# Side-chain replacements in a minibinder against a DsrE family protein

The target is a DsrE family protein from a Saprospiraceae bacterium.

Target sequence: MNKSCYLLPLVILLYLTTAGYGQDIKHGPGPAIPTEGAVYYGYQPQHTVDTTMHYRVVFDIHAGEQNPDQINLLLNSIARFINLHTRYGVPLDHLHVAGVFHGSAGKDALNDAAYQERFGMPNPNTNLMHELKDAGVELFLCGQTAYSRGLQPSTLNPAVQLGLSAMTILTEYQQKGYALIRF

Starting binder sequence: DEAEEAMERFLRYMKEYGGATDEEVDEFANIEDEEERRRVMRWYLSKFRSAGVTSAQLRRDVYPIFRQ

This is the structural model for those sequences.
Amino acid sequence: MNKSCYLLPLVILLYLTTAGYGQDIKHGPGPAIPTEGAVYYGYQPQHTVDTTMHYRVVFDIHAGEQNPDQINLLLNSIARFINLHTRYGVPLDHLHVAGVFHGSAGKDALNDAAYQERFGMPNPNTNLMHELKDAGVELFLCGQTAYSRGLQPSTLNPAVQLGLSAMTILTEYQQKGYALIRF
Amino acid sequence: DEAEEAMERFLRYMKEYGGATDEEVDEFANIEDEEERRRVMRWYLSKFRSAGVTSAQLRRDVYPIFRQ
Repeated sequence: MNKSCYLLPLVILLYLTTAGYGQDIKHGPGPAIPTEGAVYYGYQPQHTVDTTMHYRVVFDIHAGEQNPDQINLLLNSIARFINLHTRYGVPLDHLHVAGVFHGSAGKDALNDAAYQERFGMPNPNTNLMHELKDAGVELFLCGQTAYSRGLQPSTLNPAVQLGLSAMTILTEYQQKGYALIRF
Repeated sequence: DEAEEAMERFLRYMKEYGGATDEEVDEFANIEDEEERRRVMRWYLSKFRSAGVTSAQLRRDVYPIFRQ
């Protein structure tokens, strides 16, 4: 046996050890929802994503953060859904997403002027709602919440529509084939 | 690089559209805590929109810093 035979196995071993070093798990927002919706990505799930599927999802945004300088985490879950699935190859136009604010989340649907009046600061969710609208997301405020909590419909963020109620929106979307997500 | 360009654009927008002083720009540039930095960034996004910065301008010039 010559010295070249020993060098070949060593080179293969080095490639195997470096090639097997998988450290590509990343965490970050975007690109579809560019400033929020940070997700972990780069891993290979055992259940593969069906990139041809049309996802229809209605999010129940039933609660907001008590601290008024915090973004709504349930609203952010919509951004996470979109960013995660688009990063895994689902086209954005296959993602049909709606959300309805109600309960303590109602305040998060206000425009900046109304939020400033109530809390002394602009709404931290304003830009996220604009990005979601630009991505085709339909956002609603429960009309029962609006009137029970004194949220004037004329003071909603432009991305938000007034609905009759959260019950109405959730029921109608599910009857149109939307899956319900409530975290 | 992309990160440096994104930061420079954001700092320019802070002064041109956000009403930031040189001191406020320096304070922002030195924020180390990611959560605090993002809260300040959201505050200035609100200011930019109030000053009439369009969604197209935000996508081109501002949003990239959020991905850095």

All structures here, and all verdicts on whether binding rises, falls or holds, are computed rather than measured.

## 1. Arg39→Ala

Problem: What does Arg39→Ala, in the binder's third helix, do to the starting design?

Solution: Predicted binding is essentially unchanged. Arginine rests against target Asp69, which alanine only grazes, so this contact seems dispensable. The starting design remains the reference.

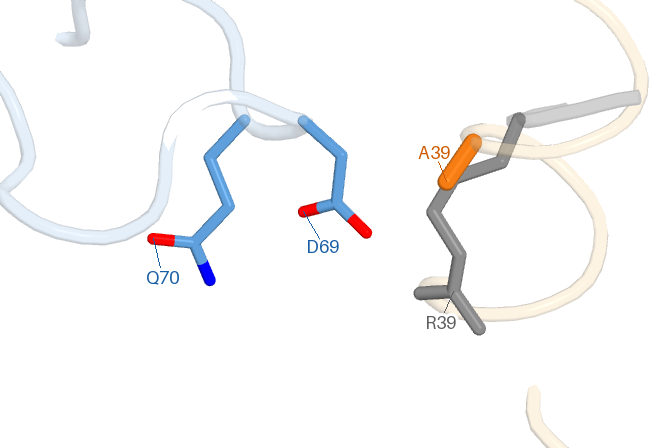
Arg39→Ala near target Asp69 and Gln70, with the old side chain gray, the new one orange and target residues blue. Throughout, dashed lines are the polar contacts of just the one model drawn; the discussion ignores those that don't recur across predictions.

## 2. Ala3→Arg

Problem: How does Ala3→Arg, in the first helix, fare?

Solution: It is predicted to improve binding. Neither side chain keeps a steady contact with the target. Elsewhere, binder Ser55 gains a hydrogen bond to target Asp134, binder Ser46 trades target Pro122 for Thr126, and binder Tyr63 lets go of target Asn127. Any link to these changes is presumably indirect. This mutant becomes the reference.

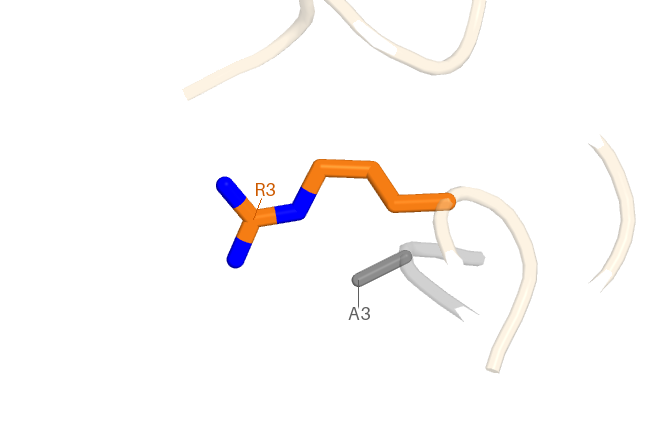
Ala3→Arg, with no target residue close enough to be drawn.

## 3. Trp43→Arg

Problem: What follows from Trp43→Arg in the third helix?

Solution: The predicted effect is neutral. Tryptophan lies against target Pro122, whereas arginine forms a salt bridge with target Asp69. The charge pair may roughly compensate for the lost nonpolar contact. The reference keeps Trp43.

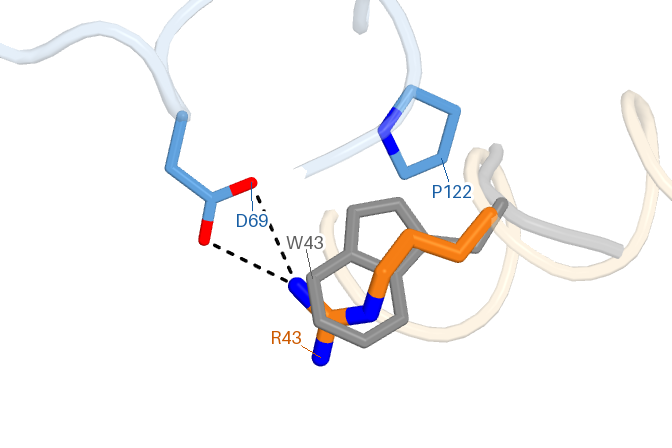
Trp43→Arg beside target Asp69 and Pro122.

## 4. Phe66→Leu

Problem: How does Phe66→Leu, in the fourth helix, compare with the reference?

Solution: By the model, this mutant is less likely to bind. Both side chains touch target Thr35, so the contact alone does not explain the decline. Perhaps the broad, flat ring covers this loop better than a branched chain. Phe66 stays.

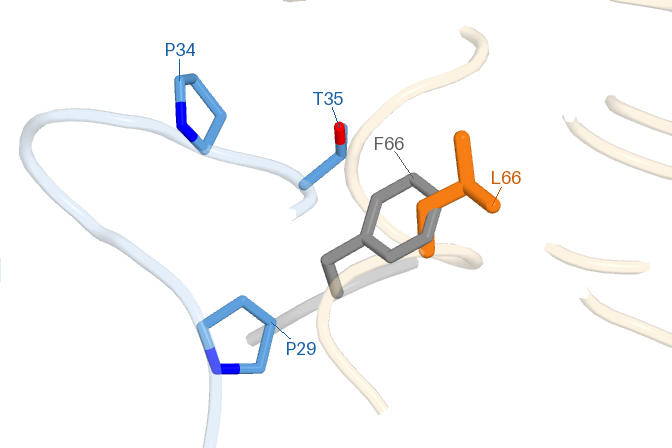
Phe66→Leu with target Pro29, Pro34 and Thr35.

## 5. Arg49→Glu

Problem: What happens with Arg49→Glu, a charge reversal in the third helix?

Solution: The predicted effect is strongly negative. Arginine hydrogen-bonds to target Asn127 and leans on His130, while glutamate only brushes these residues and Thr126. Its negative charge may also be unwelcome near target Glu131 and Asp134. The reference is unchanged.

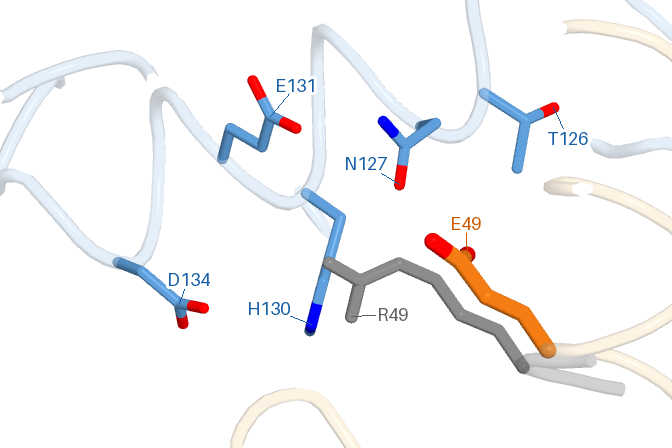
Arg49→Glu with target Thr126, Asn127, His130, Glu131 and Asp134.

## 6. Arg49→His

Problem: And what of Arg49→His at the same position?

Solution: The mutant is far more likely to bind, by the model. Histidine preserves the hydrogen bond to target Asn127 and nestles against Thr126, Asn127 and His130. A compact, polar ring can plausibly bond and pack at once along this target helix.

Binder Ser46 loses a hydrogen bond to target Asp112 but gains one to the Asn123 backbone and returns to Pro122. Binder Tyr63 recovers its bond to target Asn127. This mutant, carrying Arg3 and His49, becomes the reference.

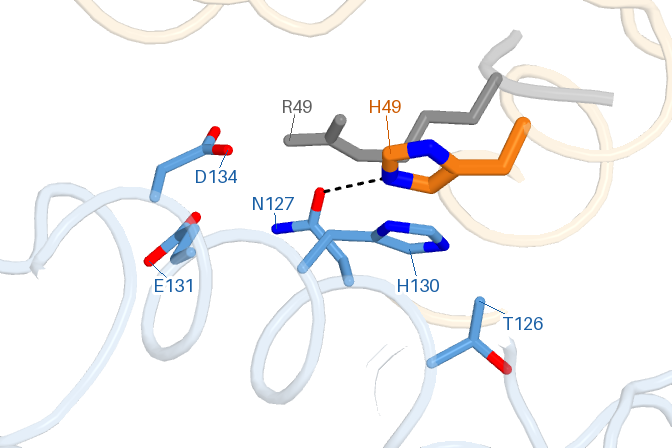
Arg49→His with target Thr126, Asn127, His130, Glu131 and Asp134.

## 7. Gln68→Trp

Problem: What does Gln68→Trp do at the binder's C-terminus?

Solution: The replacement is predicted to impair binding. Glutamine only skims the target, while tryptophan settles against target Gly28 and Pro29. The added contact leaves the decline unexplained, a reminder that touching more surface need not help. Gln68 is retained.

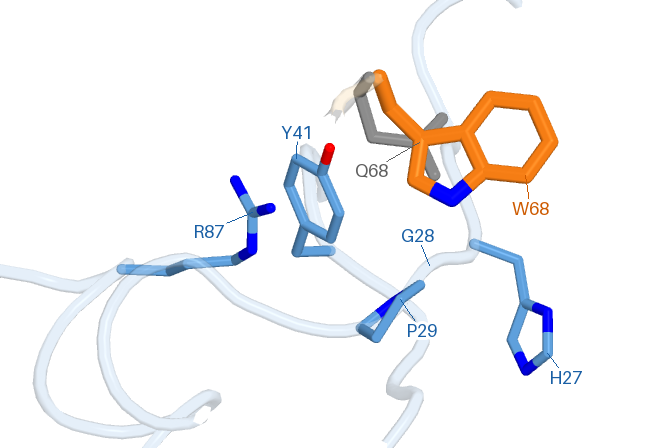
Gln68→Trp with target His27, Gly28, Pro29, Tyr41 and Arg87.

## 8. Phe66→Ile

Problem: Where does Phe66→Ile leave the design?

Solution: It is much less likely to bind, according to the model. Phenylalanine's contact with target Thr35 dwindles to glancing touches on Pro29, Pro34 and Thr35, and the binder shifts. Isoleucine is nonpolar too, but shorter and branched near the backbone, so it probably lacks the reach. The reference stands.

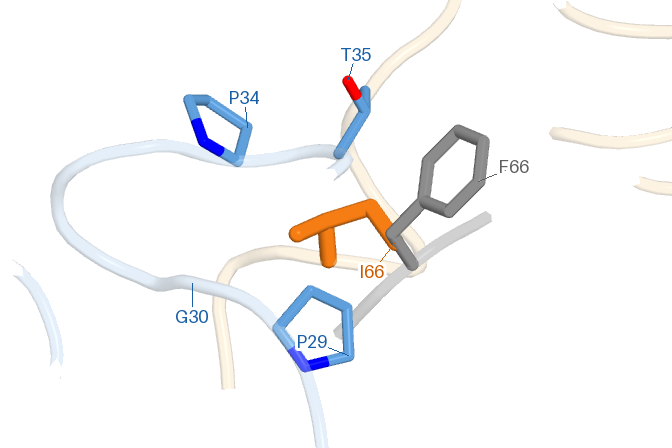
Phe66→Ile with target Pro29, Gly30, Pro34 and Thr35.

## 9. Leu45→Tyr

Problem: What is the effect of Leu45→Tyr in the third helix?

Solution: Binding is predicted to be severely impaired. Leucine sits against target Asn127, but with tyrosine the binder cannot be placed reliably, so its new contacts are unknown. The larger ring may not fit the space. Leu45 stays.

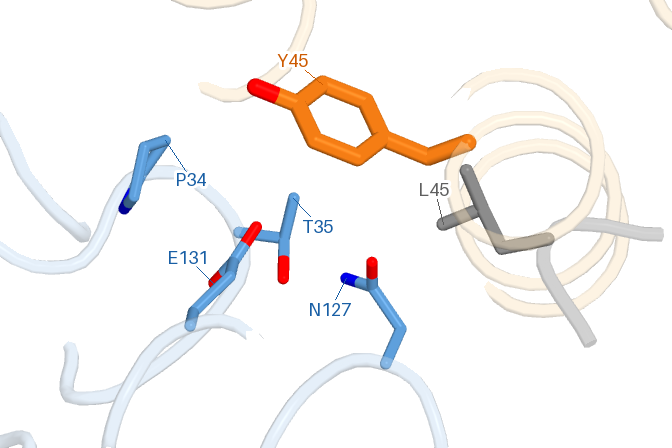
Leu45→Tyr with target Pro34, Thr35, Asn127 and Glu131.

## 10. Arg59→Tyr

Problem: How does the design respond to Arg59→Tyr in the fourth helix?

Solution: Here the predicted effect is sharply negative. Arginine forms a salt bridge with target Asp134, whereas tyrosine lies along target Gly30, Pro31 and Pro34. The binder moves, and its Ser46 loses target Pro122 and Asn123. The charge pair probably helps hold the binder in register. The reference keeps Arg59.

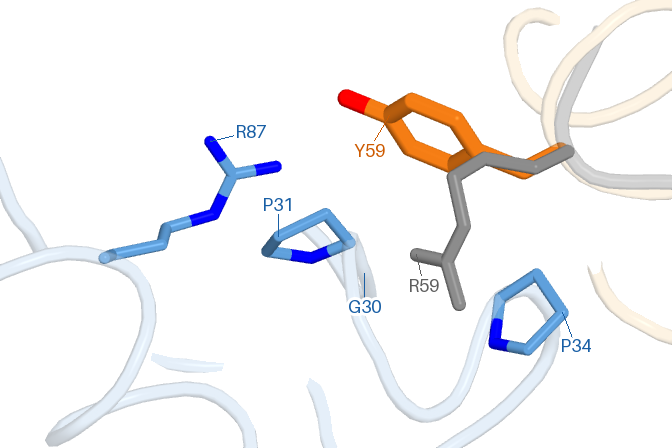
Arg59→Tyr with target Gly30, Pro31, Pro34 and Arg87, the old binder laid onto the new pose.

## 11. His49→Gln

Problem: What comes of His49→Gln?

Solution: The model makes this mutant far less likely to bind. Histidine spans target Thr126, Asn127 and His130, but glutamine holds only His130, moving its hydrogen bond there. The binder shifts, and its Ser46 leaves target Pro122 and Asn123. Hydrogen-bonding ability alone seems insufficient without the right shape and partner. His49 remains.

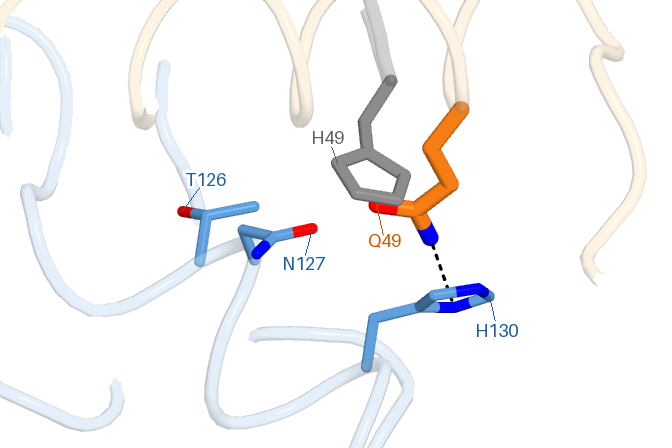
His49→Gln with target Thr126, Asn127 and His130.

## 12. Phe66→His

Problem: How does Phe66→His turn out?

Solution: It is predicted to impair binding greatly. Phenylalanine's contact with target Thr35 disappears, histidine finds no lasting partner, and the binder moves. Together with the leucine and isoleucine mutants, this suggests that the site prefers a side chain both large and nonpolar, with a ring alone not enough. Phe66 is kept.

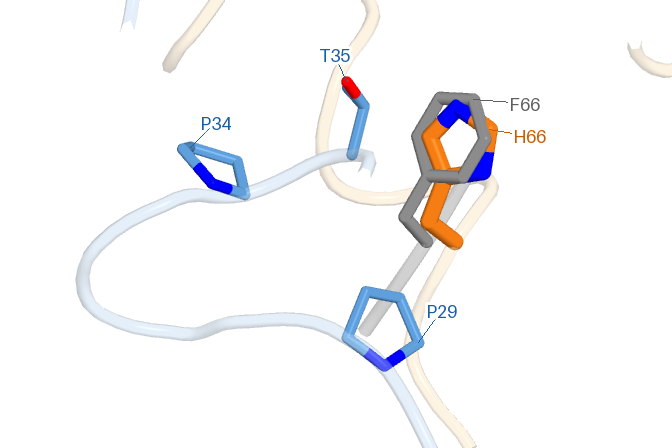
Phe66→His with target Pro29, Pro34 and Thr35.

## 13. Leu45→Ala

Problem: What does Leu45→Ala do?

Solution: The predicted effect is again strongly negative. Alanine still meets target Asn127, but with the binder repositioned: its Ser46 loses target Pro122 and Asn123, and its His49 loses target Thr126. Given the tyrosine result, leucine may act as a spacer of suitable size. The reference is unchanged.

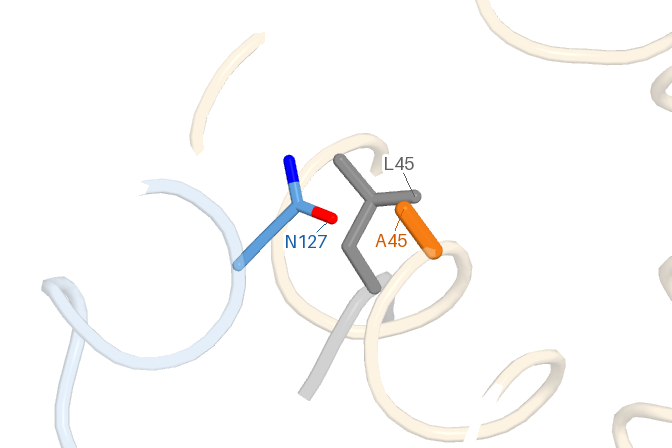
Leu45→Ala beside target Asn127.

## 14. Leu58→Asn

Problem: What follows from Leu58→Asn in the fourth helix?

Solution: Binding becomes much less likely, by the model. Leucine makes only faint contact with target Asn127, and asparagine has no steady target partner. Yet binder Ser46 loses target Pro122, and binder His49 loses target Thr126. Leucine may support the binder's own helix packing, a job for which small, polar asparagine is poorly suited. Leu58 stays.

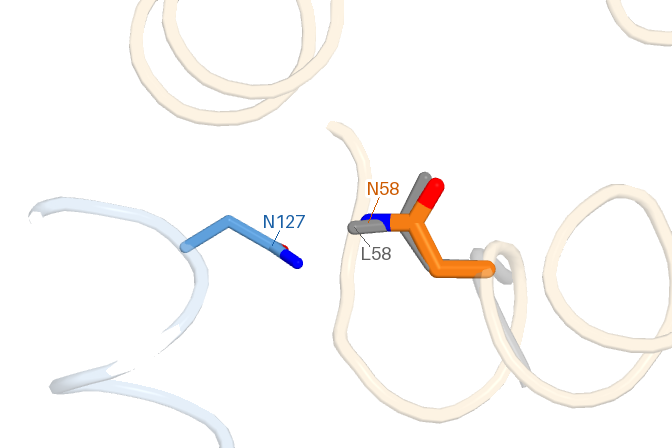
Leu58→Asn near target Asn127.

## 15. Ser55→Glu

Problem: How does Ser55→Glu, also in the fourth helix, fare?

Solution: A large impairment of binding is predicted. Serine hydrogen-bonds to target Asp134, while glutamate makes no persistent target contact. The binder shifts, and its Ser46 and His49 both lose partners. Putting a carboxylate opposite another probably turns attraction into repulsion. The reference retains Ser55.

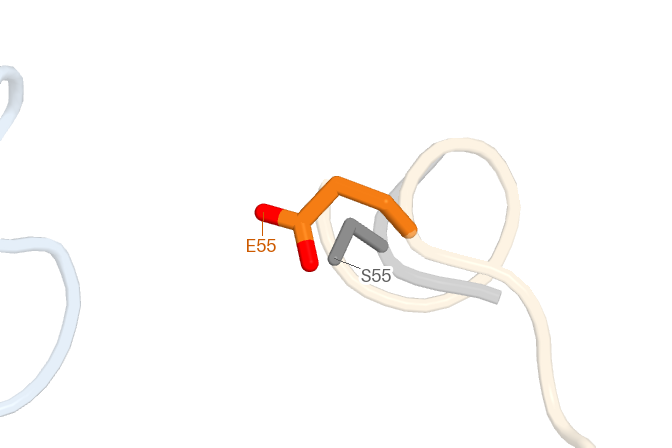
Ser55→Glu, with the old binder laid onto the new pose and no target residue close enough to be drawn.

## 16. Arg42→Glu

Problem: What is the result of Arg42→Glu in the third helix?

Solution: This mutant is far less likely to bind, in the model's estimate. Arginine forms a salt bridge with target Glu36 and rests against Ile71. With glutamate, no dependable arrangement of the complex emerges, plausibly because like charges would face each other. Arg42 is kept.

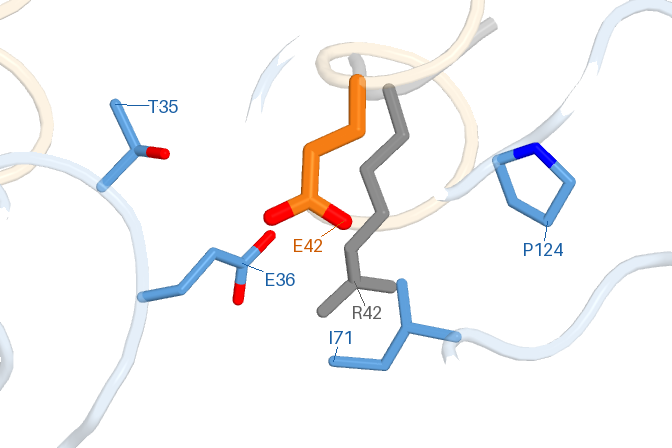
Arg42→Glu with target Thr35, Glu36, Ile71 and Pro124, the mutant laid onto the reference's pose.

## What the target wants

The best design overall is mutant 6, carrying Ala3→Arg/Arg49→His. By the model, it is far more likely to bind than the starting design, and its interface is predicted with confidence.

Final binder sequence: DEREEAMERFLRYMKEYGGATDEEVDEFANIEDEEERRRVMRWYLSKFHSAGVTSAQLRRDVYPIFRQ

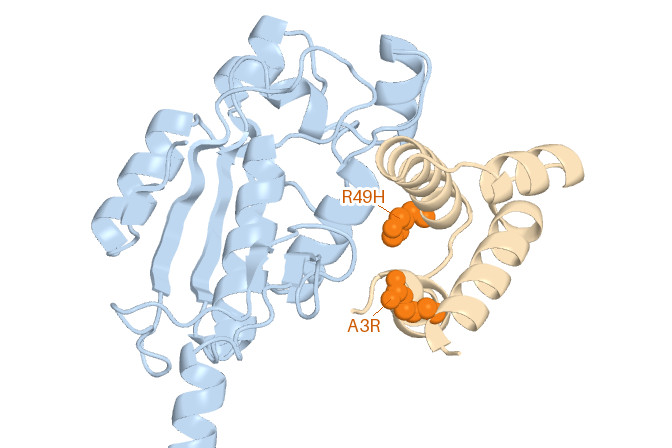
The final complex, with the target pale blue, the binder pale orange and the side chains that differ from the start as orange spheres.

The predictions favor an interface carried by the binder's third and fourth helices. Against the target helix bearing Thr126, Asn127 and His130, they prefer histidine at binder position 49, flanked by a medium-sized nonpolar Leu45. Target Thr35 is best met by the large nonpolar ring of binder Phe66.

The target's acidic residues call for positive charges or hydrogen-bond donors: binder Arg42 opposite Glu36, and binder Ser55 and Arg59 opposite Asp134. Binder Arg38, Ser46, Ser50 and Tyr63 also form polar contacts, though none was replaced. Positions 39 and 43 each tolerate the replacement tried, while Arg3 and Leu58 appear to matter indirectly.

The predictions argue against glutamate at binder positions 42, 49 and 55, glutamine at 49, tyrosine at 59 and tryptophan at 68. They also discourage a large change of size at 45, a polar residue at 58, and smaller or more polar substitutes for Phe66.